# Side-chain preferences of a nanobody designed against a plasmid stabilization protein

The starting design was a 123-residue nanobody (VHH), modelled with all three of its complementarity-determining regions (CDRs) against a bacterial plasmid stabilization protein. It covered a largely helical surface and an adjoining strand. All structures and binding outcomes described here were computed, and none was measured.

Target sequence: MARHKLEISRTAERQLRKLPADDRRRVARAMVALGDEPHPPGSRKLTGYDDVFRVRVGVYRIIYSVASRTLVIIILKIGHRKDIYR

Starting design: EVQLVESGGGVVQPGGSLRLSCAASGFDISDYLMYWYRQAAGIERELIASIFGRSVTDYVDSVKGRFTISRDNSENTMYLQMNSLRAEDTGLYYCASEKKPFSEEPGLEDLYWGQGTLVTVSS

Structure prediction before any mutation:
């Protein structure tokens, strides 16, 4: 039972609600999986942060923090790869 | 040990209402994507609703506006409020959750299942 507790920010919940249903479930499943494996293949630490990471799911990115001492993951927001300024 | 126990099924007239419950043990439902499926005679189990987080919900078109999925994290219990029931809603209703590490397209074998609760809508 070394699973991290998953907490989802209000921002990330609003962003999930805006996705098409199939994408919403796929992204939600990836969030669930982070609880079991906080650093899956392809996860990257964000420059300038010690405990914030991103992982890609299709055209989206999940931005999340990992508190290993307390076994908590906070889902911070969802980014879109096709954002004009990225 | 993961267990899911459905309850609240029964016989109801068309237009009636039922509230199903799914009591979970062995894991914390607040961390997971949770599902309701149903199975009518001669038909494969179909996903009818899902819930993630506080209020991120999805429904299949045939139940949208009539059924409401919800959960009570303090009771570790998921609910399905079924209103305006129709004969075609008759079937065995299952709650489900993911069984193994993430799969992009989980099949029915990748889920934990309850034993089901029967809903019969008869005129």
């Amino acid at each position: 039972m070394a699973r991290h507790k998953l907490e989802i920010s209000r921002t990330a919940e609003r962003q999930l609600r805006k996705l098409p249903a199939d994408d919403r479930r796929r992204v939600a499943r990836a969030m669930v999986a982070l609880g079991d494996e906080p650093h899956p293949p392809g996860s990257r630490k964000l420059t300038g942060y010690d405990d914030v990471f991103r992982v890609r799911v299709g055209v989206y990115r999940i931005i999340y923090s990992v508190a290993s001492r307390t076994l908590v993951i906070i889902i911070l927001k969802i980014g879109h790869r096709k954002d004009i300024y990225r | 040990e993961v267990q899911l126990v459905e309850s609240g099924g029964g016989v109801v007239q068309p237009g009636g209402s039922l509230r199903l419950s799914c009591a979970a043990s062995g894991f914390d439902i607040s961390d997971y994507l949770m599902y309701w499926y149903r199975q009518a005679a001669g038909i494969e189990r179909e996903l009818i609703a899902s819930i993630f987080g506080r209020s991120v919900t999805d429904y299949v078109d045939s139940v949208k506006g009539r059924f409401t999925i919800s959960r009570d994290n303090s009771e570790n219990t998921m609910y399905l409020q079924m209103n305006s029931l129709r004969a075609e809603d008759t079937g065995l209703y299952y709650c489900a959750s993911e069984k193994k590490p993430f799969s992009e397209e989980p099949g029915l074998e990748d889920l934990y299942w309850g034993q089901g609760t029967l809903v019969t809508v008869s005129s």

Residues are numbered sequentially along each chain, without an antibody numbering scheme. In CDR1, Asp28, Ser30 and Asp31 gathered around the target's Lys5, while Tyr32 lay against its Arg3 and Val32. CDR2 placed Phe52 on a hydrophobic patch and Asp58 beside target Arg24 and Arg25. CDR3 reached mainly toward target Arg29. Each trial made one mutation in the best design so far and was judged against that design.

## 1. R54Y

Arg54 in CDR2 was replaced with tyrosine. The arginine rested on target Glu13, hydrogen-bonded to it through the binder's backbone, and lay near the like charge of target Arg10. Predicted binding was essentially unchanged, and the starting design was retained. Tyr54 kept both interactions with Glu13. Elsewhere, binder Ser55 gained a hydrogen bond to Glu13, while Asp58 lost its packing against target Arg24, so small gains and losses may have cancelled.

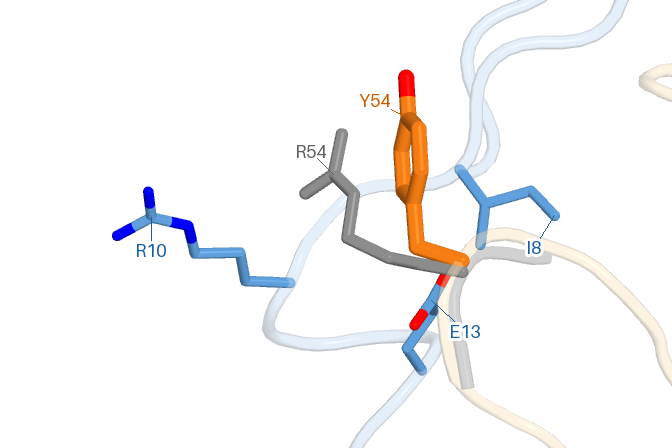
R54Y, with the old side chain in gray, the new one in orange, and target Ile8, Arg10 and Glu13 in blue. In every panel, a dashed line is a polar contact in that particular model; only those that persist from model to model count as bonds in the text.

## 2. S103P

Proline took the place of Ser103, a CDR3 residue that only grazed target Arg29. The variant outperformed the starting design in silico and became the best design so far. Pro103 settled against target Ala30. Its nonpolar ring suits an alanine methyl group, and its restricted backbone may also have steadied the loop.

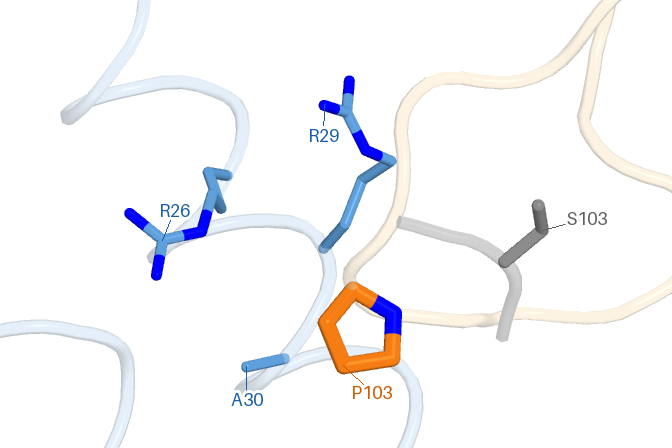
S103P beside target Arg26, Arg29 and Ala30, with the earlier binder superimposed on the new pose.

## 3. E98D

Glu98 in CDR3, which lay against target Arg29 and formed a salt bridge with it, was shortened to aspartate. Computed binding went up, and the mutation was carried forward. Yet Asp98 scarcely reached Arg29, and binder Asp31 lost a salt bridge to target Arg3. The contacts did not explain the gain, although a shorter acid may have fitted the base of the loop more comfortably.

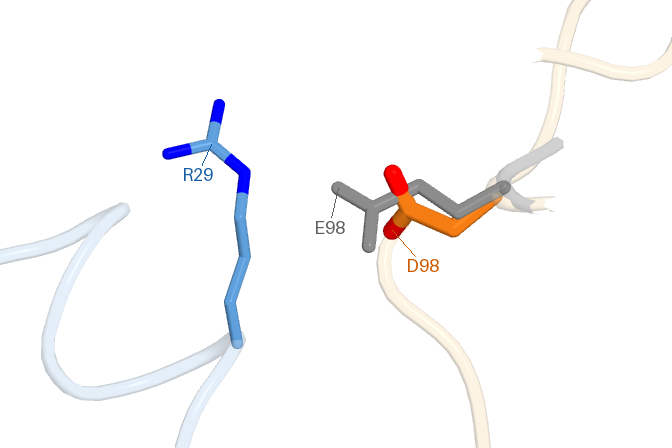
E98D alongside target Arg29.

## 4. P106E

This mutation put glutamate at CDR3 position 106, where proline had leaned on target Arg29. Predicted binding was much weaker, and the proline stayed. No reliable bound arrangement emerged. An acid might seem a natural partner for arginine, but the ring's packing or its constraint on the loop probably mattered more.

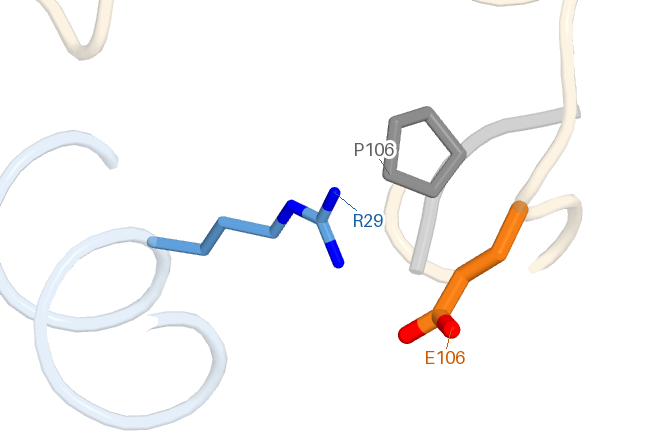
P106E shown with target Arg29.

## 5. S50G

Ser50 in CDR2, in marginal contact with target Arg25, became glycine. The calculation strongly disfavored the variant, which was set aside. The binder could not be placed with confidence. So slight a contact hardly accounted for this, and the added flexibility of glycine may instead have unsettled the segment leading to binder Phe52.

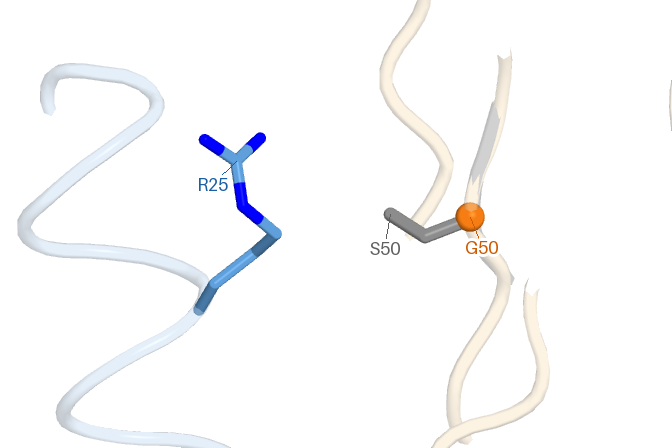
S50G near target Arg25, with the variant superimposed on the earlier pose.

## 6. D58I

Isoleucine was substituted for Asp58, the CDR2 residue that packed against target Arg24 and formed salt bridges with Arg24 and Arg25. The result was a far poorer predicted binder and was not kept. Its position on the target was uncertain. A hydrocarbon side chain would presumably have left these neighboring arginines without their countercharge.

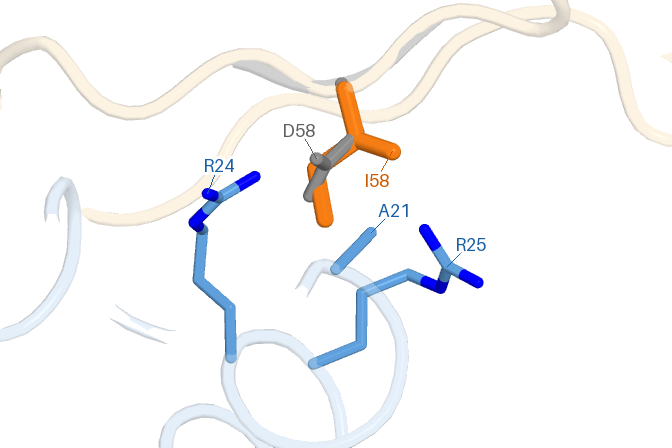
D58I overlaid on the earlier pose, with target Ala21, Arg24 and Arg25.

## 7. D98S

Binder Asp98, at the edge of contact with target Arg29, was changed to serine. Computed binding went down, so aspartate was retained. Ser98 made no consistent contact with the target, and binder Leu33 lost the packing it had by then against Arg29. The negative charge may have helped to position that arginine even without a direct salt bridge.

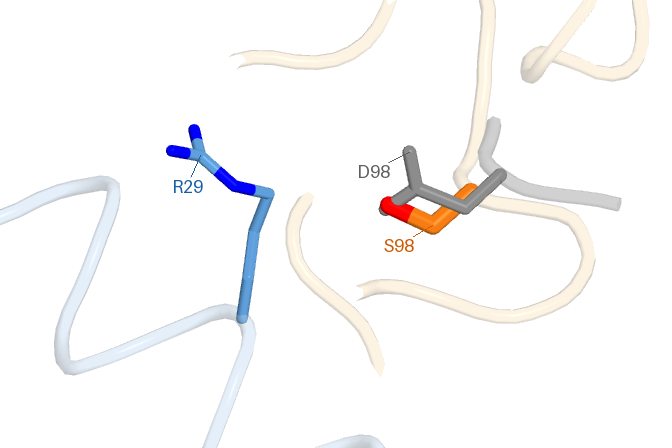
D98S in relation to target Arg29.

## 8. F52S

Phe52 in CDR2 was mutated to serine. Its ring had nestled among target Leu6, Ile8, Leu16, Ala28, Met31 and Val32, where strand and helices met. The variant underperformed by a wide margin in silico and was dropped. It yielded no dependable pose, most likely because a small hydroxyl-bearing side chain could neither fill nor complement this nonpolar surface.

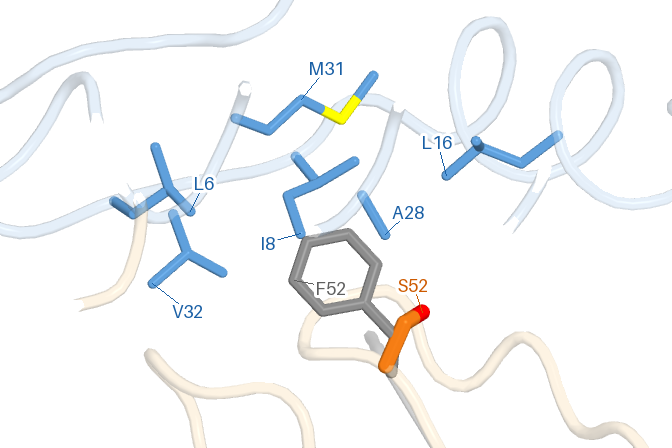
F52S overlaid on the earlier pose, among target Leu6, Ile8, Leu16, Ala28, Met31 and Val32.

## 9. D58G

Glycine replaced binder Asp58, removing the side chain that paired with target Arg24 and Arg25. Predicted binding was far weaker, and Asp58 remained. The complex was poorly defined. Since tiny glycine and bulky isoleucine fared alike, the missing carboxylate was a likelier cause than size.

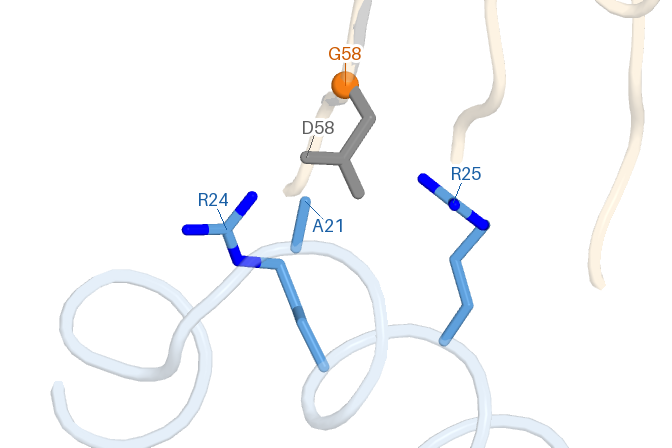
D58G with target Ala21, Arg24 and Arg25, shown in the earlier design's pose.

## 10. Y35G

Tyr35 in CDR1 was changed to glycine. It had hydrogen-bonded to target Arg29 in the starting design, but only brushed it in the best design so far. Computed binding fell sharply, and the mutation was rejected. There was no trustworthy pose to inspect. The large ring may have supported the binder's own surface beneath the loops, a role that target contacts would not reveal.

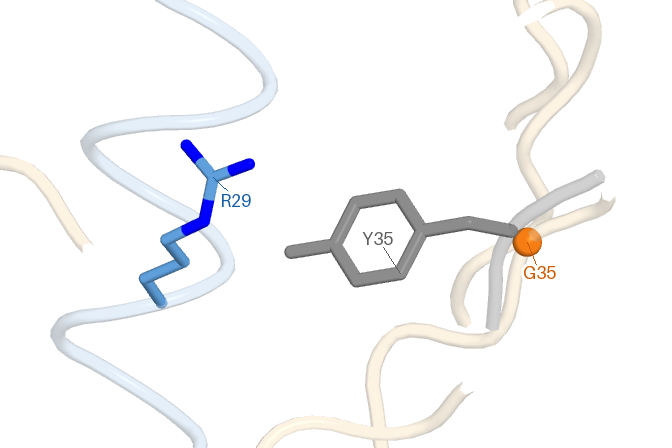
Y35G next to target Arg29.

## 11. L33F

Leu33 in CDR1, lying against target Arg25 and Arg29, was enlarged to phenylalanine. This change was heavily disfavored by the calculation, and leucine was kept. The variant had no well-determined placement. Both residues are hydrophobic, which suggested a problem of shape: a rigid ring may not have fitted between the arginines.

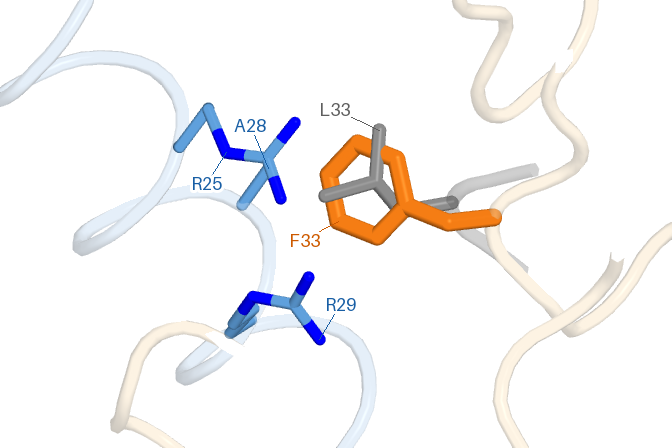
L33F beside target Arg25, Ala28 and Arg29.

## 12. R54K

Binder Arg54 was exchanged for lysine. By now the arginine hydrogen-bonded to the backbone of target Ile8, packed against Arg10 despite their like charges, and engaged Glu13 through packing, a salt bridge and a backbone hydrogen bond. The variant was a poorer predicted binder and was not adopted. Only the backbone hydrogen bond to Glu13 survived. As tyrosine had been tolerated in the starting design, a broad, flat side chain may have mattered more here than positive charge.

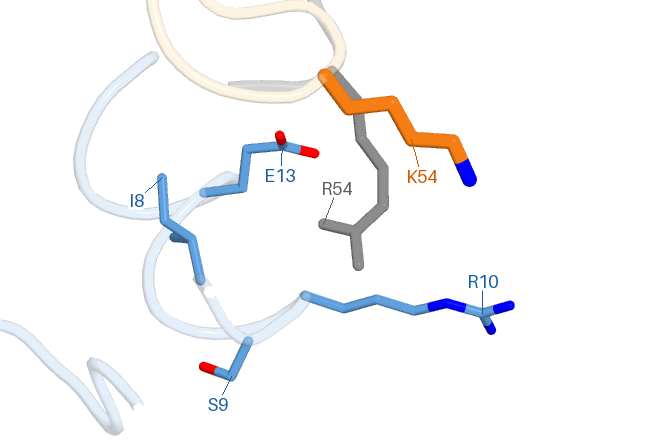
R54K with target Ile8, Ser9, Arg10 and Glu13.

## 13. F52P

Proline was introduced in place of binder Phe52, which spanned the target's hydrophobic patch from Leu6 and Ile8 to Met31 and Val32. Predicted binding weakened greatly, leaving phenylalanine in place. No convincing complex was obtained. Together with the serine result, this suggested that the patch needed bulk as well as nonpolar character, although proline could also have distorted CDR2.

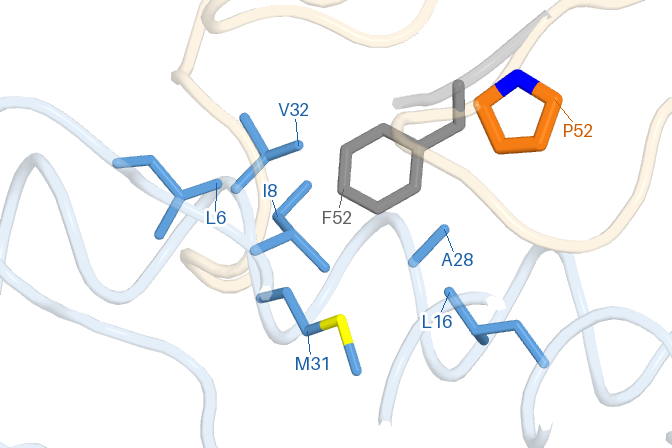
F52P superimposed on the earlier pose, with target Leu6, Ile8, Leu16, Ala28, Met31 and Val32.

## 14. D31R

This mutation reversed the charge of Asp31 in CDR1. The aspartate formed a salt bridge with target Lys5, packed against Lys5 and Leu6, and made hydrogen bonds involving backbone atoms with Arg3 and Leu6. The variant underperformed severely in silico and was discarded. Arg31 made only glancing contact with target Leu6 and Val32. Repulsion from Arg3 and Lys5 probably compounded the loss of the polar network.

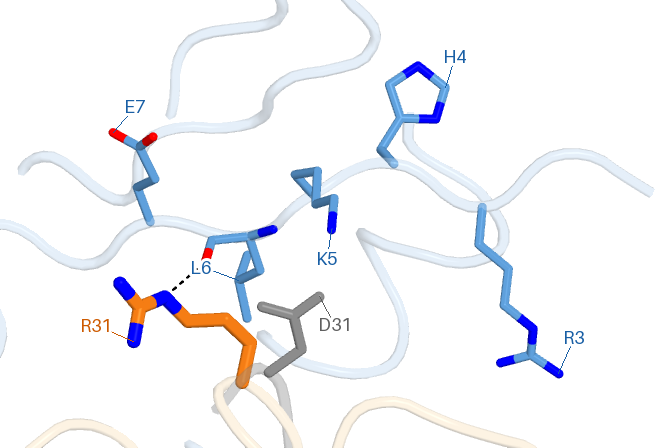
D31R along the target segment from Arg3 to Glu7.

## 15. D98L

Leucine was tried in place of binder Asp98, which lightly touched target Arg29. Computed binding went down steeply, and aspartate was again kept. The binding mode could not be established. Leucine resembles aspartate in branching but is nonpolar, so the substitutions at this position together pointed to a preference for a short acid near Arg29.

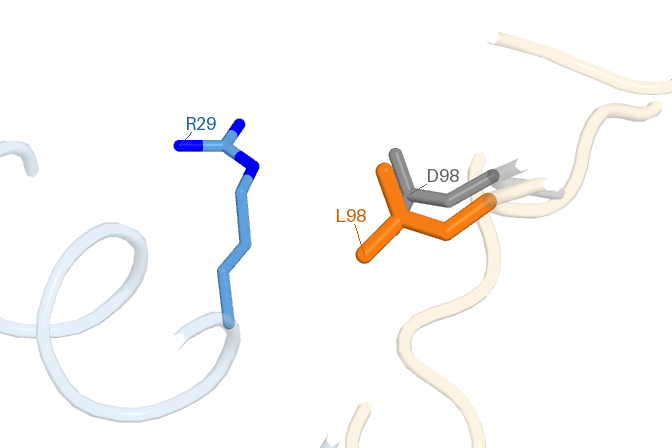
D98L near target Arg29, overlaid on the earlier pose.

## 16. P103Y

Pro103 in CDR3, resting on target Ala30, was replaced with tyrosine. The calculation showed no clear preference, and the best design so far kept its proline. Tyr103 also lay against Ala30. Covering this alanine may therefore have counted for more than the backbone rigidity particular to proline.

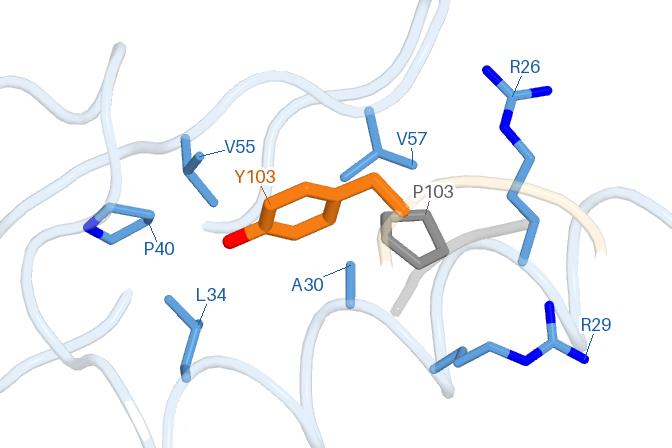
P103Y amid target residues including Arg26, Arg29, Ala30 and Leu34.

## 17. F102T

Phe102 in CDR3 became threonine. Although it had packed against target Arg29 and Ala33 in the starting design, it now only skimmed Arg29. The variant was a better predicted binder and became the best design so far. Thr102 touched Arg29 just as lightly, so the contacts offered no explanation. A small polar residue may simply have suited a position where the aromatic ring had little target surface to cover.

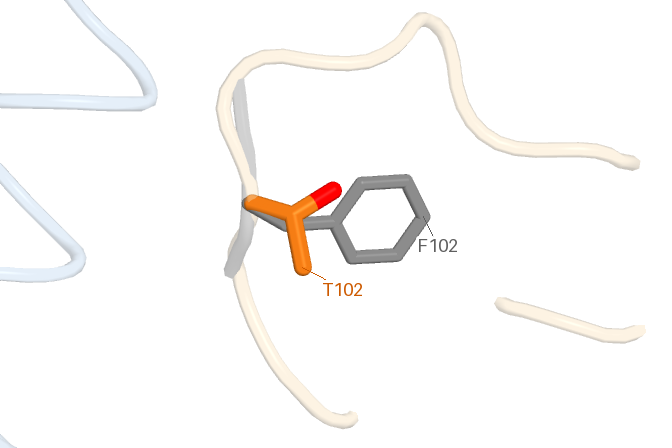
F102T, with no target residue near enough to be drawn.

## 18. P101N

Asparagine replaced Pro101, a CDR3 residue seated against target Val32 and Ala33. Predicted binding stayed about the same, and the mutation was not carried forward. Asn101 preserved that packing and added a hydrogen bond to target Asp36, while binder Asp58 gained contact with target Ala21. The cost of removing water from polar groups, or of loosening the loop, may have offset these additions.

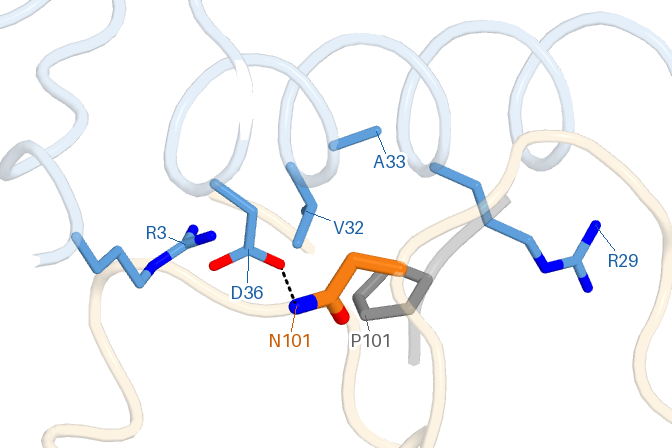
P101N with target Arg3, Arg29, Val32, Ala33 and Asp36.

## The resulting design and the target's preferences

The best design overall came from trial 17 and combined S103P, E98D and F102T, all in CDR3. It far outperformed the starting design in silico, although its interface was predicted with only moderate confidence.

Final design: EVQLVESGGGVVQPGGSLRLSCAASGFDISDYLMYWYRQAAGIERELIASIFGRSVTDYVDSVKGRFTISRDNSENTMYLQMNSLRAEDTGLYYCASDKKPTPEEPGLEDLYWGQGTLVTVSS

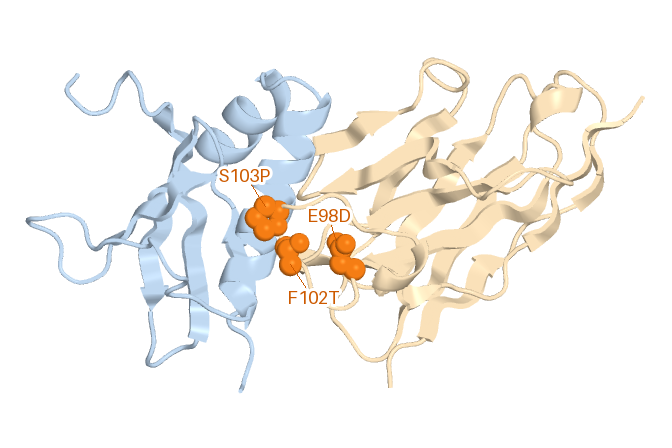
The whole final complex, with the target in pale blue, the binder in pale orange, and side chains that differ from the start as orange spheres.

The predictions favored a large hydrophobic anchor flanked by acids. Binder Phe52 covered the nonpolar patch between the target's strand and helices, Asp31 paired with target Lys5, and Asp58 with target Arg24 and Arg25. Binder position 33 favored leucine over an aromatic ring, while position 54 accepted arginine or tyrosine but fared worse with lysine. Binder Asp28, Ser30, Tyr32, Ser55 and Val56 also lined the modelled interface, but were never varied.

In CDR3, the calculation favored a short acid at 98, threonine over phenylalanine at 102, a side chain able to cover target Ala30 at 103, and proline at 106 against target Arg29. Position 101 accepted proline or asparagine.

The predictions argued against shrinking the anchor, removing or reversing the charges at 31, 58 and 98, and putting glycine at 35 or 50, where slight target contact did not make a residue dispensable. Nor did this basic surface welcome an acid everywhere, as P106E showed. Predicted binding appeared to depend on each side chain's fit with the binder's own loops as well as with the target.